Nanobody variants against the endonuclease RuvC

The site on this crossover junction endodeoxyribonuclease RuvC, from the Patescibacteria group, posed a mixed chemical problem. Nonpolar helical side chains lay beside loops bearing lysine, arginine and glutamate, so a binder had to cover oily surface while accommodating polar groups that are costly to strip of water.

Target sequence: MKMISIDPGYERLGLAVISKDKGKKEELVFSECFKTSAKLPHNERLTLIGDRIKEVIKKYKPELLATEKLFFSGNQKTAMLVAEARGVILYAGSSSGLPIFEYTPNEVKIAITGYGRSEKRQMIDMVKKLIVVDCKKSSDDEFDAIAIGLTHFAIQR

Starting nanobody (VHH) sequence: EVQLLESGGGEVQPGGSLRLSCAASGFTVSDYNMSWYRQAPGKQREWVSVILDSGDTFYAESVKGRFTISRDNAKNTLYLQMSSLRAEDTAVYYCARRSIYGPEGLDLSWGQGTLVTVKP

The predicted pose of the binder on its target:
Amino acid sequence: MKMISIDPGYERLGLAVISKDKGKKEELVFSECFKTSAKLPHNERLTLIGDRIKEVIKKYKPELLATEKLFFSGNQKTAMLVAEARGVILYAGSSSGLPIFEYTPNEVKIAITGYGRSEKRQMIDMVKKLIVVDCKKSSDDEFDAIAIGLTHFAIQR
Amino acid sequence: EVQLLESGGGEVQPGGSLRLSCAASGFTVSDYNMSWYRQAPGKQREWVSVILDSGDTFYAESVKGRFTISRDNAKNTLYLQMSSLRAEDTAVYYCARRSIYGPEGLDLSWGQGTLVTVKP
């Protein structure tokens, strides 16, 4: 089974495609940190985000989409931009026929590290132990997307 | 053979209380991180609470202050004390054991679940 997991973002958006076969470890099929040019109009940046997600769905044919639930932000303008991008993520997945699964940040941290208050670095370190990555990833957004996907496979049987 | 057997579910009025039990066999509960999850009809399974092998406890924000996770090592049993129950707490509740790492990836062992219904 293949799934697409997405760490919501406007400036940077983490994507991962993860496969898991019964009785085997999860395998990372694809990951990227998707960015758009800050010189583009807002609506065009959102279009590129949606188009990229649909391209990845068409290429890898995942059976579901998982993403992170947004609850709190310290910056209202940044929060609005991420919420708009998240709307595009949900649209792209749902319009492609994918069931949508959502996880809170704490659900992801609990599933991956066992702690509700673990730090981002502790989560990234555990992800590196749980799944093989061909090249070491420098982008936290990619690891966040991978963590969401691993959480999905751990919780939803 | 690892087994987790949940019990104690039932029907309760809003504001009421229930205590769920999870009898474990094939392993010692205090050696593992033990969790409760729940799944409401038509919804995905979600995390509720965890007790670590150290005894430290953590809760989902939606249940913090109302639910208490505990264990009895002599009985090899995990508990979830639920109080101030609300309609949105209606779900099947699952006991889960988390292994640190398994050869098959991130591994959780699950019980069969016990139903909690909070009547409106």
């Amino acid at each position: 089974m293949k799934m697409i997991s997405i760490d919501p973002g406007y400036e940077r958006l983490g994507l991962a495609v993860i496969s898991k076969d019964k009785g085997k470890k999860e395998e990372l099929v694809f990951s990227e940190c998707f960015k758009t040019s800050a010189k583009l109009p807002h609506n065009e940046r959102l279009t590129l985000i949606g188009d990229r997600i649909k391209e990845v769905i068409k290429k890898y044919k995942p059976e579901l989409l998982a993403t992170e639930k947004l609850f709190f932000s310290g910056n209202q303008k940044t929060a609005m931009l991420v919420a708009e991008a998240r709307g595009v993520i949900l649209y792209a997945g749902s319009s492609s026929g994918l069931p949508i699964f959502e996880y809170t940040p704490n659900e992801v941290k609990i599933a991956i590290t066992g702690y509700g208050r673990s730090e981002k670095r502790q989560m990234i370190d555990m992800v590196k132990k749980l799944i093989v990555v061909d090249c070491k990833k420098s982008s936290d957004d990619e690891f966040d997307a991978i963590a969401i996907g691993l959480t999905h496979f751990a919780i939803q049987r | 053979e690892v087994q987790l057997l949940e019990s104690g579910g039932g029907e309760v009025q809003p504001g009421g209380s229930l205590r769920l039990s999870c009898a474990a066999s094939g392993f010692t509960v205090s050696d593992y991180n033990m969790s409760w999850y729940r799944q409401a009809p038509g919804k995905q399974r979600e995390w509720v609470s965890v007790i670590l092998d150290s005894g430290d406890t953590f809760y989902a924000e939606s249940v913090k202050g109302r639910f208490t996770i505990s264990r009895d090592n002599a009985k090899n049993t995990l508990y979830l004390q639920m109080s101030s129950l609300r309609a949105e707490d209606t779900a099947v509740y699952y006991c889960a054991r988390r292994s640190i790492y398994g050869p098959e990836g991130l591994d959780l062992s699950w019980g069969q679940g016990t139903l909690v219904t909070v009547k409106p």

All structures and binding outcomes here came from computation, and none was measured. Numbering is sequential along each chain and follows no antibody scheme.

In the starting model, binder framework residues Y37, R45 and W110 gathered around target I155. CDR2 lay against target Y115 and R117, while CDR3 reached the target's helices and its loop around K25.

In the first design, the binder was altered by R98F in CDR3, and its predicted grip on the target loosened. The arginine had hydrogen-bonded to the backbone of target A111 and I112, which a phenylalanine side chain cannot do. The variant could not be placed reliably, so the role of those bonds remained uncertain. The starting sequence stayed as the current lead.

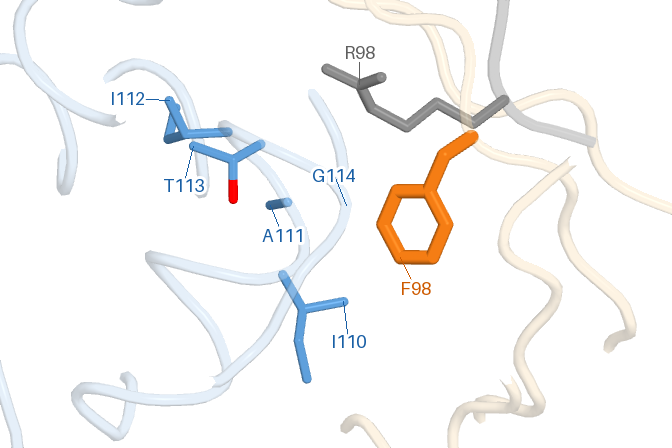
R98F beside target I110 through G114, with the old side chain gray, the new one orange and target residues blue. Throughout, dashed lines are the polar contacts of just the one model drawn; the text goes by what most predictions agree on, which may be fewer bonds.

Our calculations indicated that F58D, in CDR2, favored complex formation. The phenylalanine had rested against target Y115 and R117, whereas the aspartate only grazed target N106 and R117. A negative charge may suit the surroundings of that arginine better than an aromatic ring does, although no salt bridge appeared. This design became the current lead.

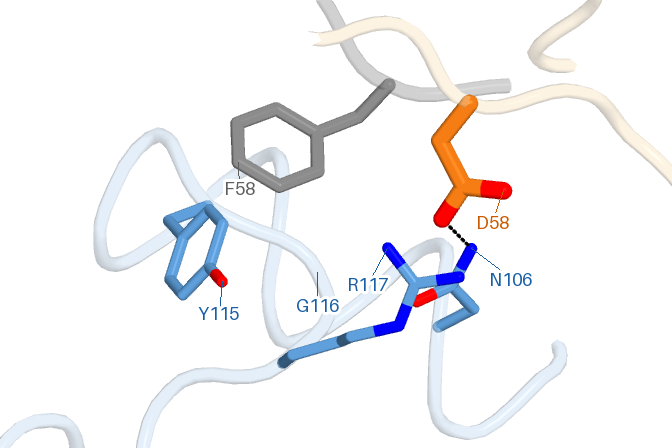
F58D near target N106, Y115, G116 and R117.

In silico, T57D, D58Y and R98Y together were expected to lower affinity greatly. Binder T57 and D58 had only brushed target R117, while binder R98 had bonded to the backbone of target A111 and I112 and leaned on T113. No dependable bound arrangement emerged. Giving up the aspartate at 58 may have contributed, but the mutations could not be judged separately, and none was kept.

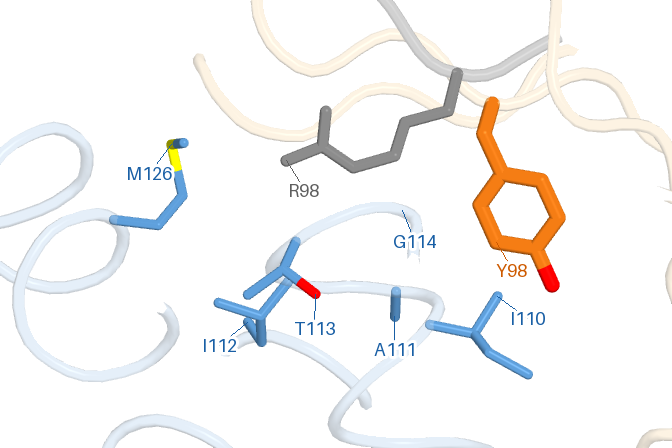
R98Y with target I110 through G114 and M126.

Relative to the current lead, L52I, L106V and D107N were predicted to be detrimental to binding. Binder I52 still met target Y115, and the shorter V106 still reached target L130 and A154. Binder D107, however, had formed a salt bridge with target R157, and the neutral asparagine found no lasting partner. Either that loss or a poorer nonpolar fit could have mattered, and the design was set aside.

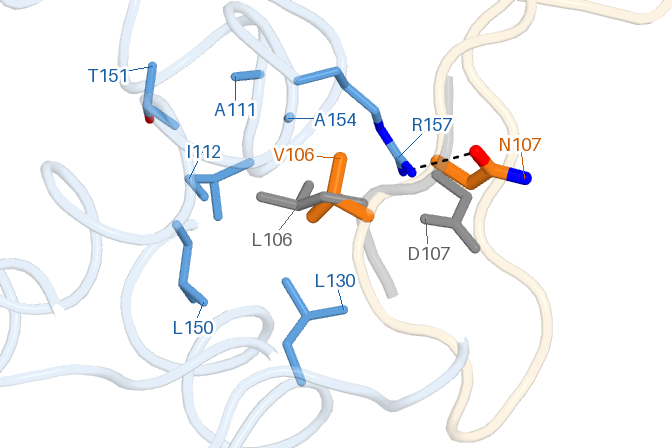
L106V and D107N among target residues including L130, A154 and R157.

The binder was next altered by V50F and L52Y in CDR2, and its modelled grip loosened sharply. Binder F50 pressed on target I110, which valine had scarcely reached. Binder Y52 retained the contact with target Y115, and binder N33 joined it there. These added contacts did not explain the result, though two larger rings may have been hard to accommodate. Neither mutation was retained.

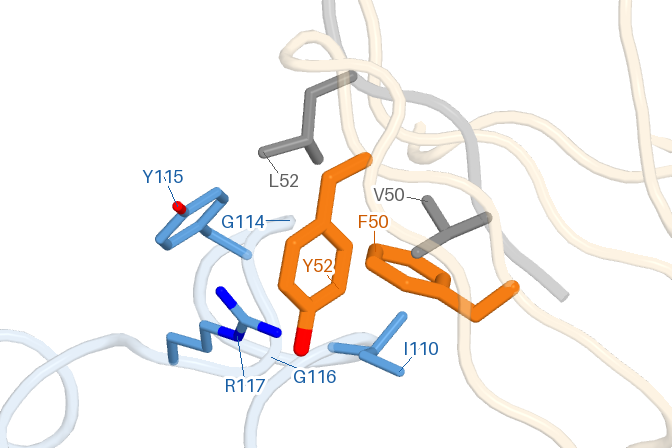
L52Y and V50F facing target I110 and G114 through R117.

Our calculations indicated that L52I, R98Y and G105H were together roughly neutral toward complex formation. Binder I52 stayed against target Y115, and H105, like the glycine before it, only skimmed target L130. Binder Y98 exchanged the arginine's hydrogen bonds for packing against target I110 and G114. This suggested that a ring could partly stand in for those bonds in some contexts. The current lead was unchanged.

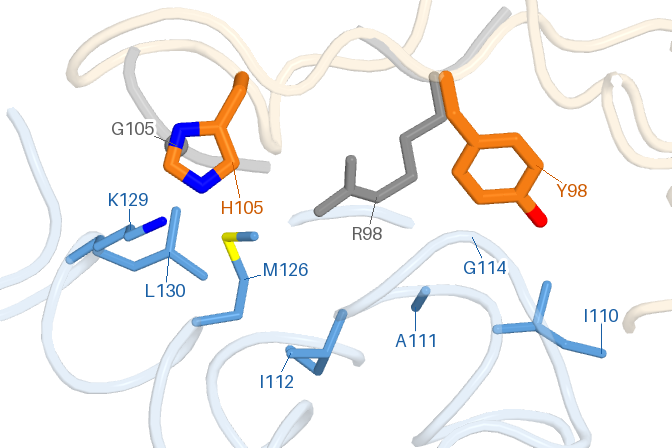
R98Y and G105H with target residues including I110, G114 and L130.

In silico, L52N with S99N was expected to raise affinity. Binder N52 lay against target Y115 as the leucine had, and position 99 made no persistent contact before or after. The gains appeared elsewhere: binder N33 met target G114, binder V50 settled on target I110, and binder D53 hydrogen-bonded to target Y115. A compact polar residue at 52 may have helped CDR2 settle, though an indirect effect of N99 was also possible. Both mutations entered the current lead.

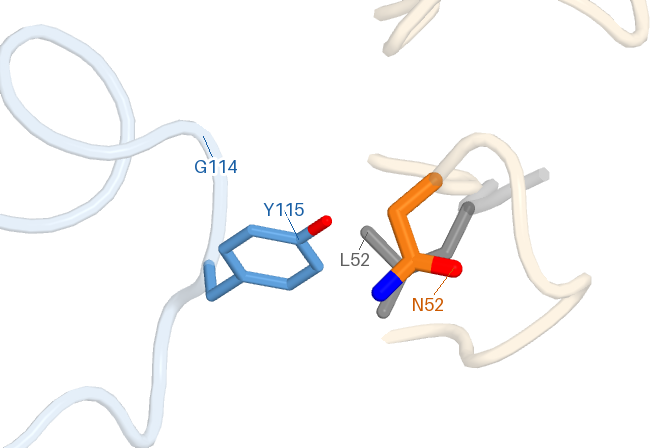
L52N next to target G114 and Y115.

V50N, R98Y and L106Y were predicted to be strongly detrimental to binding compared with that lead. Binder N50 kept its contact with target I110 and bonded to the backbone of target G114. Binder Y98 lost the arginine's hydrogen bonds and rested on target A111. Binder Y106 bonded to the A111 backbone and still met target L130 and A154, but no longer L150. Two tyrosines converging on A111 may have fitted poorly, although no single cause was isolated. The design was dropped.

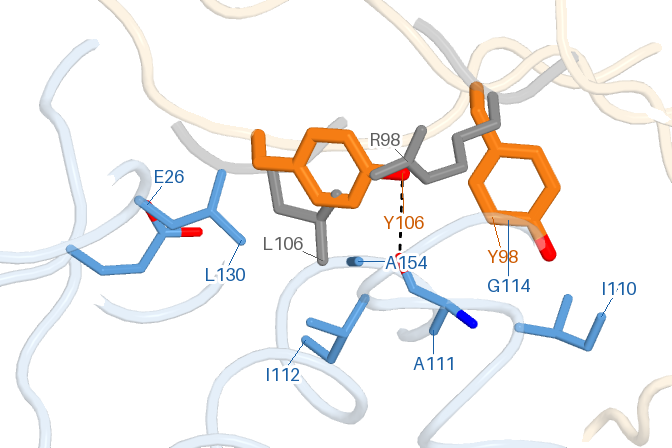
L106Y and R98Y near target residues including A111, L130 and A154.

When the binder was altered by V50N, N52R and P103E, its predicted grip stayed about as it was. Binder N50 again bonded to the backbone of target G114, R52 lay on target Y115, and position 103 remained at the edge of target K25. Binder D58 gained contact with target I110 and a hydrogen bond to the G116 backbone, while binder N33 and D53 lost their links to target G114 and Y115. Gains and losses plausibly cancelled, and the current lead stood.

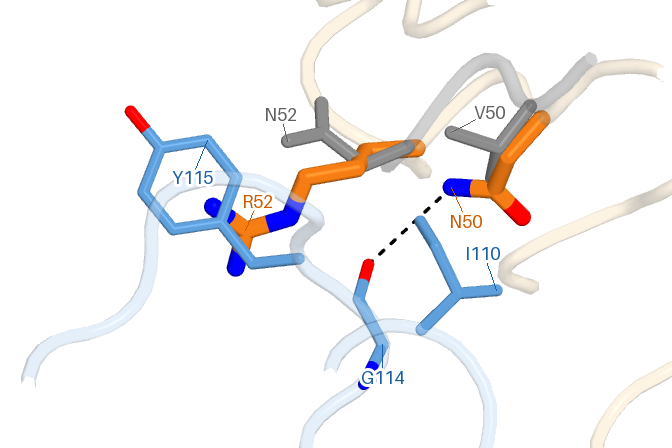
V50N and N52R beside target I110, G114 and Y115.

Our calculations indicated that N52V, R98S and E104Y disfavored complex formation. Binder V52 only grazed target G114, and the bond from binder D53 to target Y115 disappeared. The short S98 replaced none of the arginine's contacts, while Y104 kept the backbone bond to target K20 and the contact with G23. The losses probably outweighed a new contact between binder I100 and target M126. Nothing was carried forward.

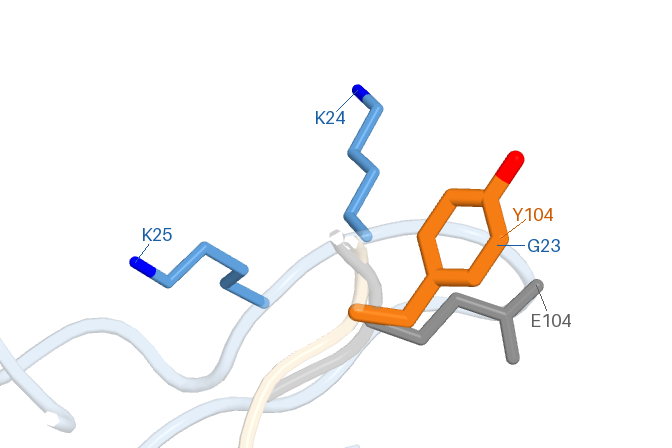
E104Y alongside target G23, K24 and K25.

In silico, R98H, D107S and L108F were expected to increase affinity. Binder L108 had hardly reached target A154 and I155, whereas F108 lay against A111 and A154, whose small methyl side chains plausibly left room for a flat ring. Binder H98 gave up the arginine's hydrogen bonds and rested on target I110. Position 107 had no stable partner in either model. Elsewhere, the backbone of binder L106 bonded to target E26, and binder N33 left target G114. Better nonpolar packing was a reasonable inference, but credit belonged to the whole set, which joined the current lead.

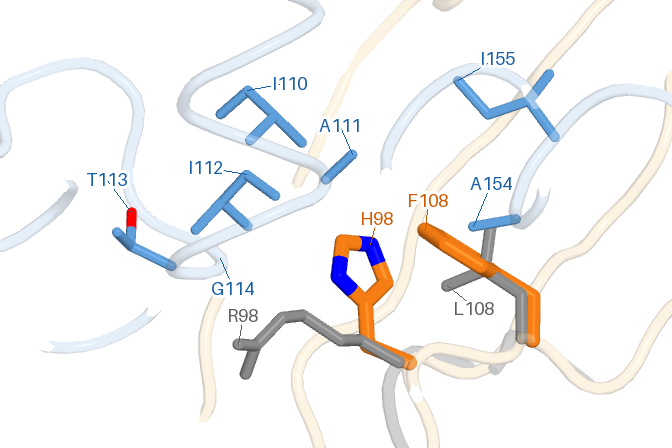
R98H and L108F with target I110 through G114, A154 and I155.

Against this lead, G105R was predicted to be highly detrimental to binding. The glycine had only brushed target K25 and E26. The arginine pressed on both and formed a salt bridge with E26, but also brought positive charge close to target K20. Binder E104 lost its backbone bond to K20, and binder Y101 left target K129 and L130. Repulsion and displacement of CDR3 apparently cost more than the salt bridge returned, so glycine stayed.

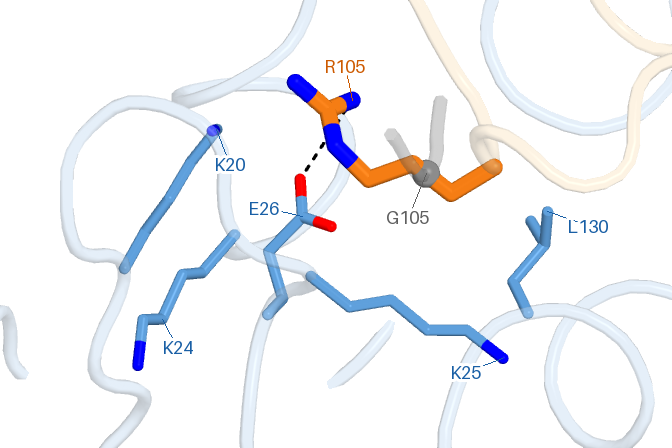
G105R amid target K20, K24, K25, E26 and L130.

The binder was then altered by E104G and F108I, and its computed grip weakened. Binder G104 preserved the backbone bond to target K20 but lost contact with G23. Binder I108 reached target A154 without covering A111, and the bond from binder L106 to target E26 vanished. Reduced coverage of the alanines and a more flexible loop were both plausible causes. The current lead was retained.

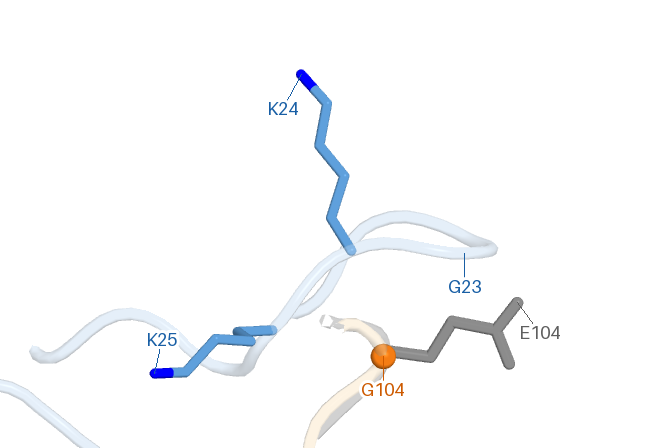
E104G by target G23, K24 and K25.

Our calculations indicated that G105Y with F108Y strongly disfavored complex formation. Binder Y105 lay on target M126 and L130, while Y108 kept target A154 but lost A111. As with G105R, binder Y101 left target K129 and L130, and binder E104 lost its bond to target K20. Seeing the same losses with an uncharged residue suggested that a very large side chain at 105 could disturb the loop, although F108Y may have shared the blame. Neither was adopted.

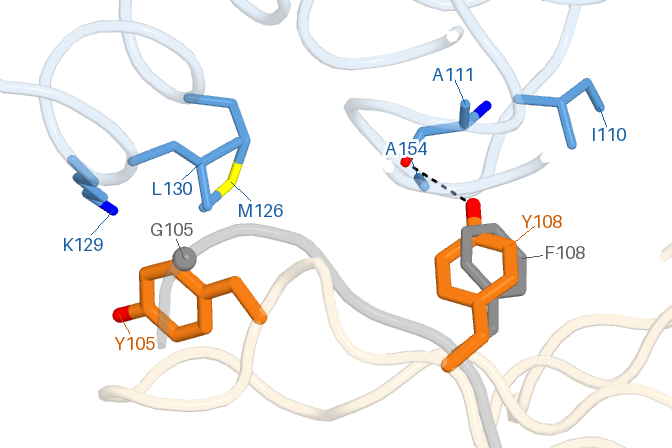
G105Y and F108Y, with the old binder overlaid on the new pose, near target residues including A111, M126, L130 and A154.

In silico, E104T and F108S were expected to reduce affinity sharply. Binder T104 preserved the glutamate's contacts with target K20 and G23. The small, polar S108 abandoned target A111 and A154 and merely skimmed R157, while binder Y101 lost target K129. Removal of the ring seemed the likelier cause, though it was not tested alone. The current lead did not change.

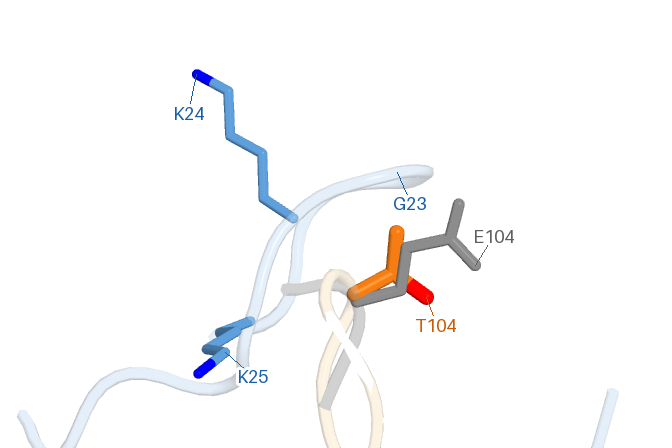
E104T near target G23, K24 and K25.

N52L and N99S, which restored the starting residues, were predicted to be detrimental to binding relative to the current lead. In that lead, binder N52 touched target G114 and Y115 only lightly. The leucine made fuller contact with Y115, and position 99 still had no lasting partner. The contacts therefore did not explain the ranking, but it agreed with the earlier preference for the asparagine pair, which was kept.

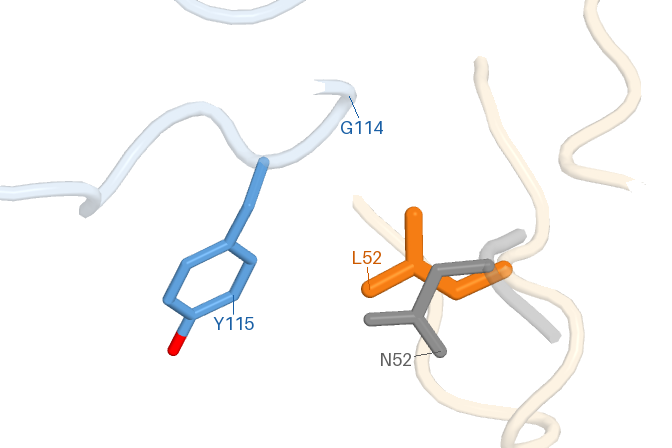
N52L beside target G114 and Y115.

The best design overall carried L52N, F58D, R98H, S99N, D107S and L108F. It ranked far above the start in predicted binding, and its interface was modelled with confidence.

Final sequence: EVQLLESGGGEVQPGGSLRLSCAASGFTVSDYNMSWYRQAPGKQREWVSVINDSGDTDYAESVKGRFTISRDNAKNTLYLQMSSLRAEDTAVYYCARHNIYGPEGLSFSWGQGTLVTVKP

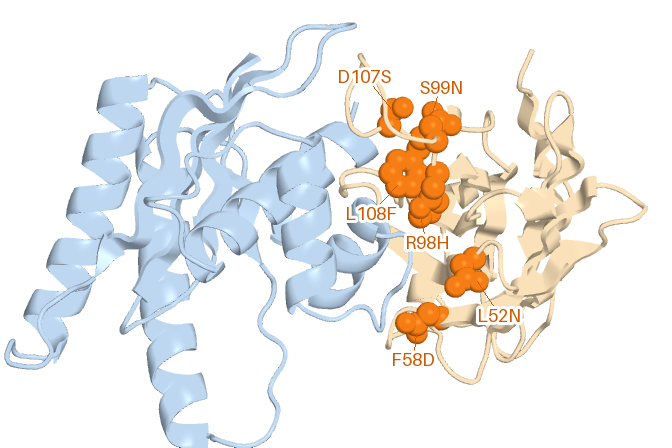
The whole final complex, with the target pale blue, the binder pale orange and side chains that differ from the start as orange spheres.

The predictions favored a binder whose CDR3 covered the target's nonpolar helical surface: F108 on target A111 and A154, L106 on target L130, L150 and A154, and Y101 on target M126, K129 and L130. Binder H98, V50 and W47 shared target I110, while the backbone of binder P103, E104 and L106 bonded to target K25, K20 and E26, respectively. The framework also placed Y37, R45 and W110 on target I155 and Q44 on target F101, although neither the framework nor Y101 was varied.

The preferred side chains were phenylalanine at 108, leucine at 106, histidine at 98 and glycine at 105, with aspartate at 58 and asparagines at 52 and 99. Most of these preferences came from combined mutations, and only those at 58 and 105 had support from single changes. The predictions argued against arginine or tyrosine at 105, paired aromatics at 50 and 52, and smaller or more polar replacements for F108. Added contacts, even a salt bridge, did not improve predicted binding when they came at the expense of the existing CDR3 fit.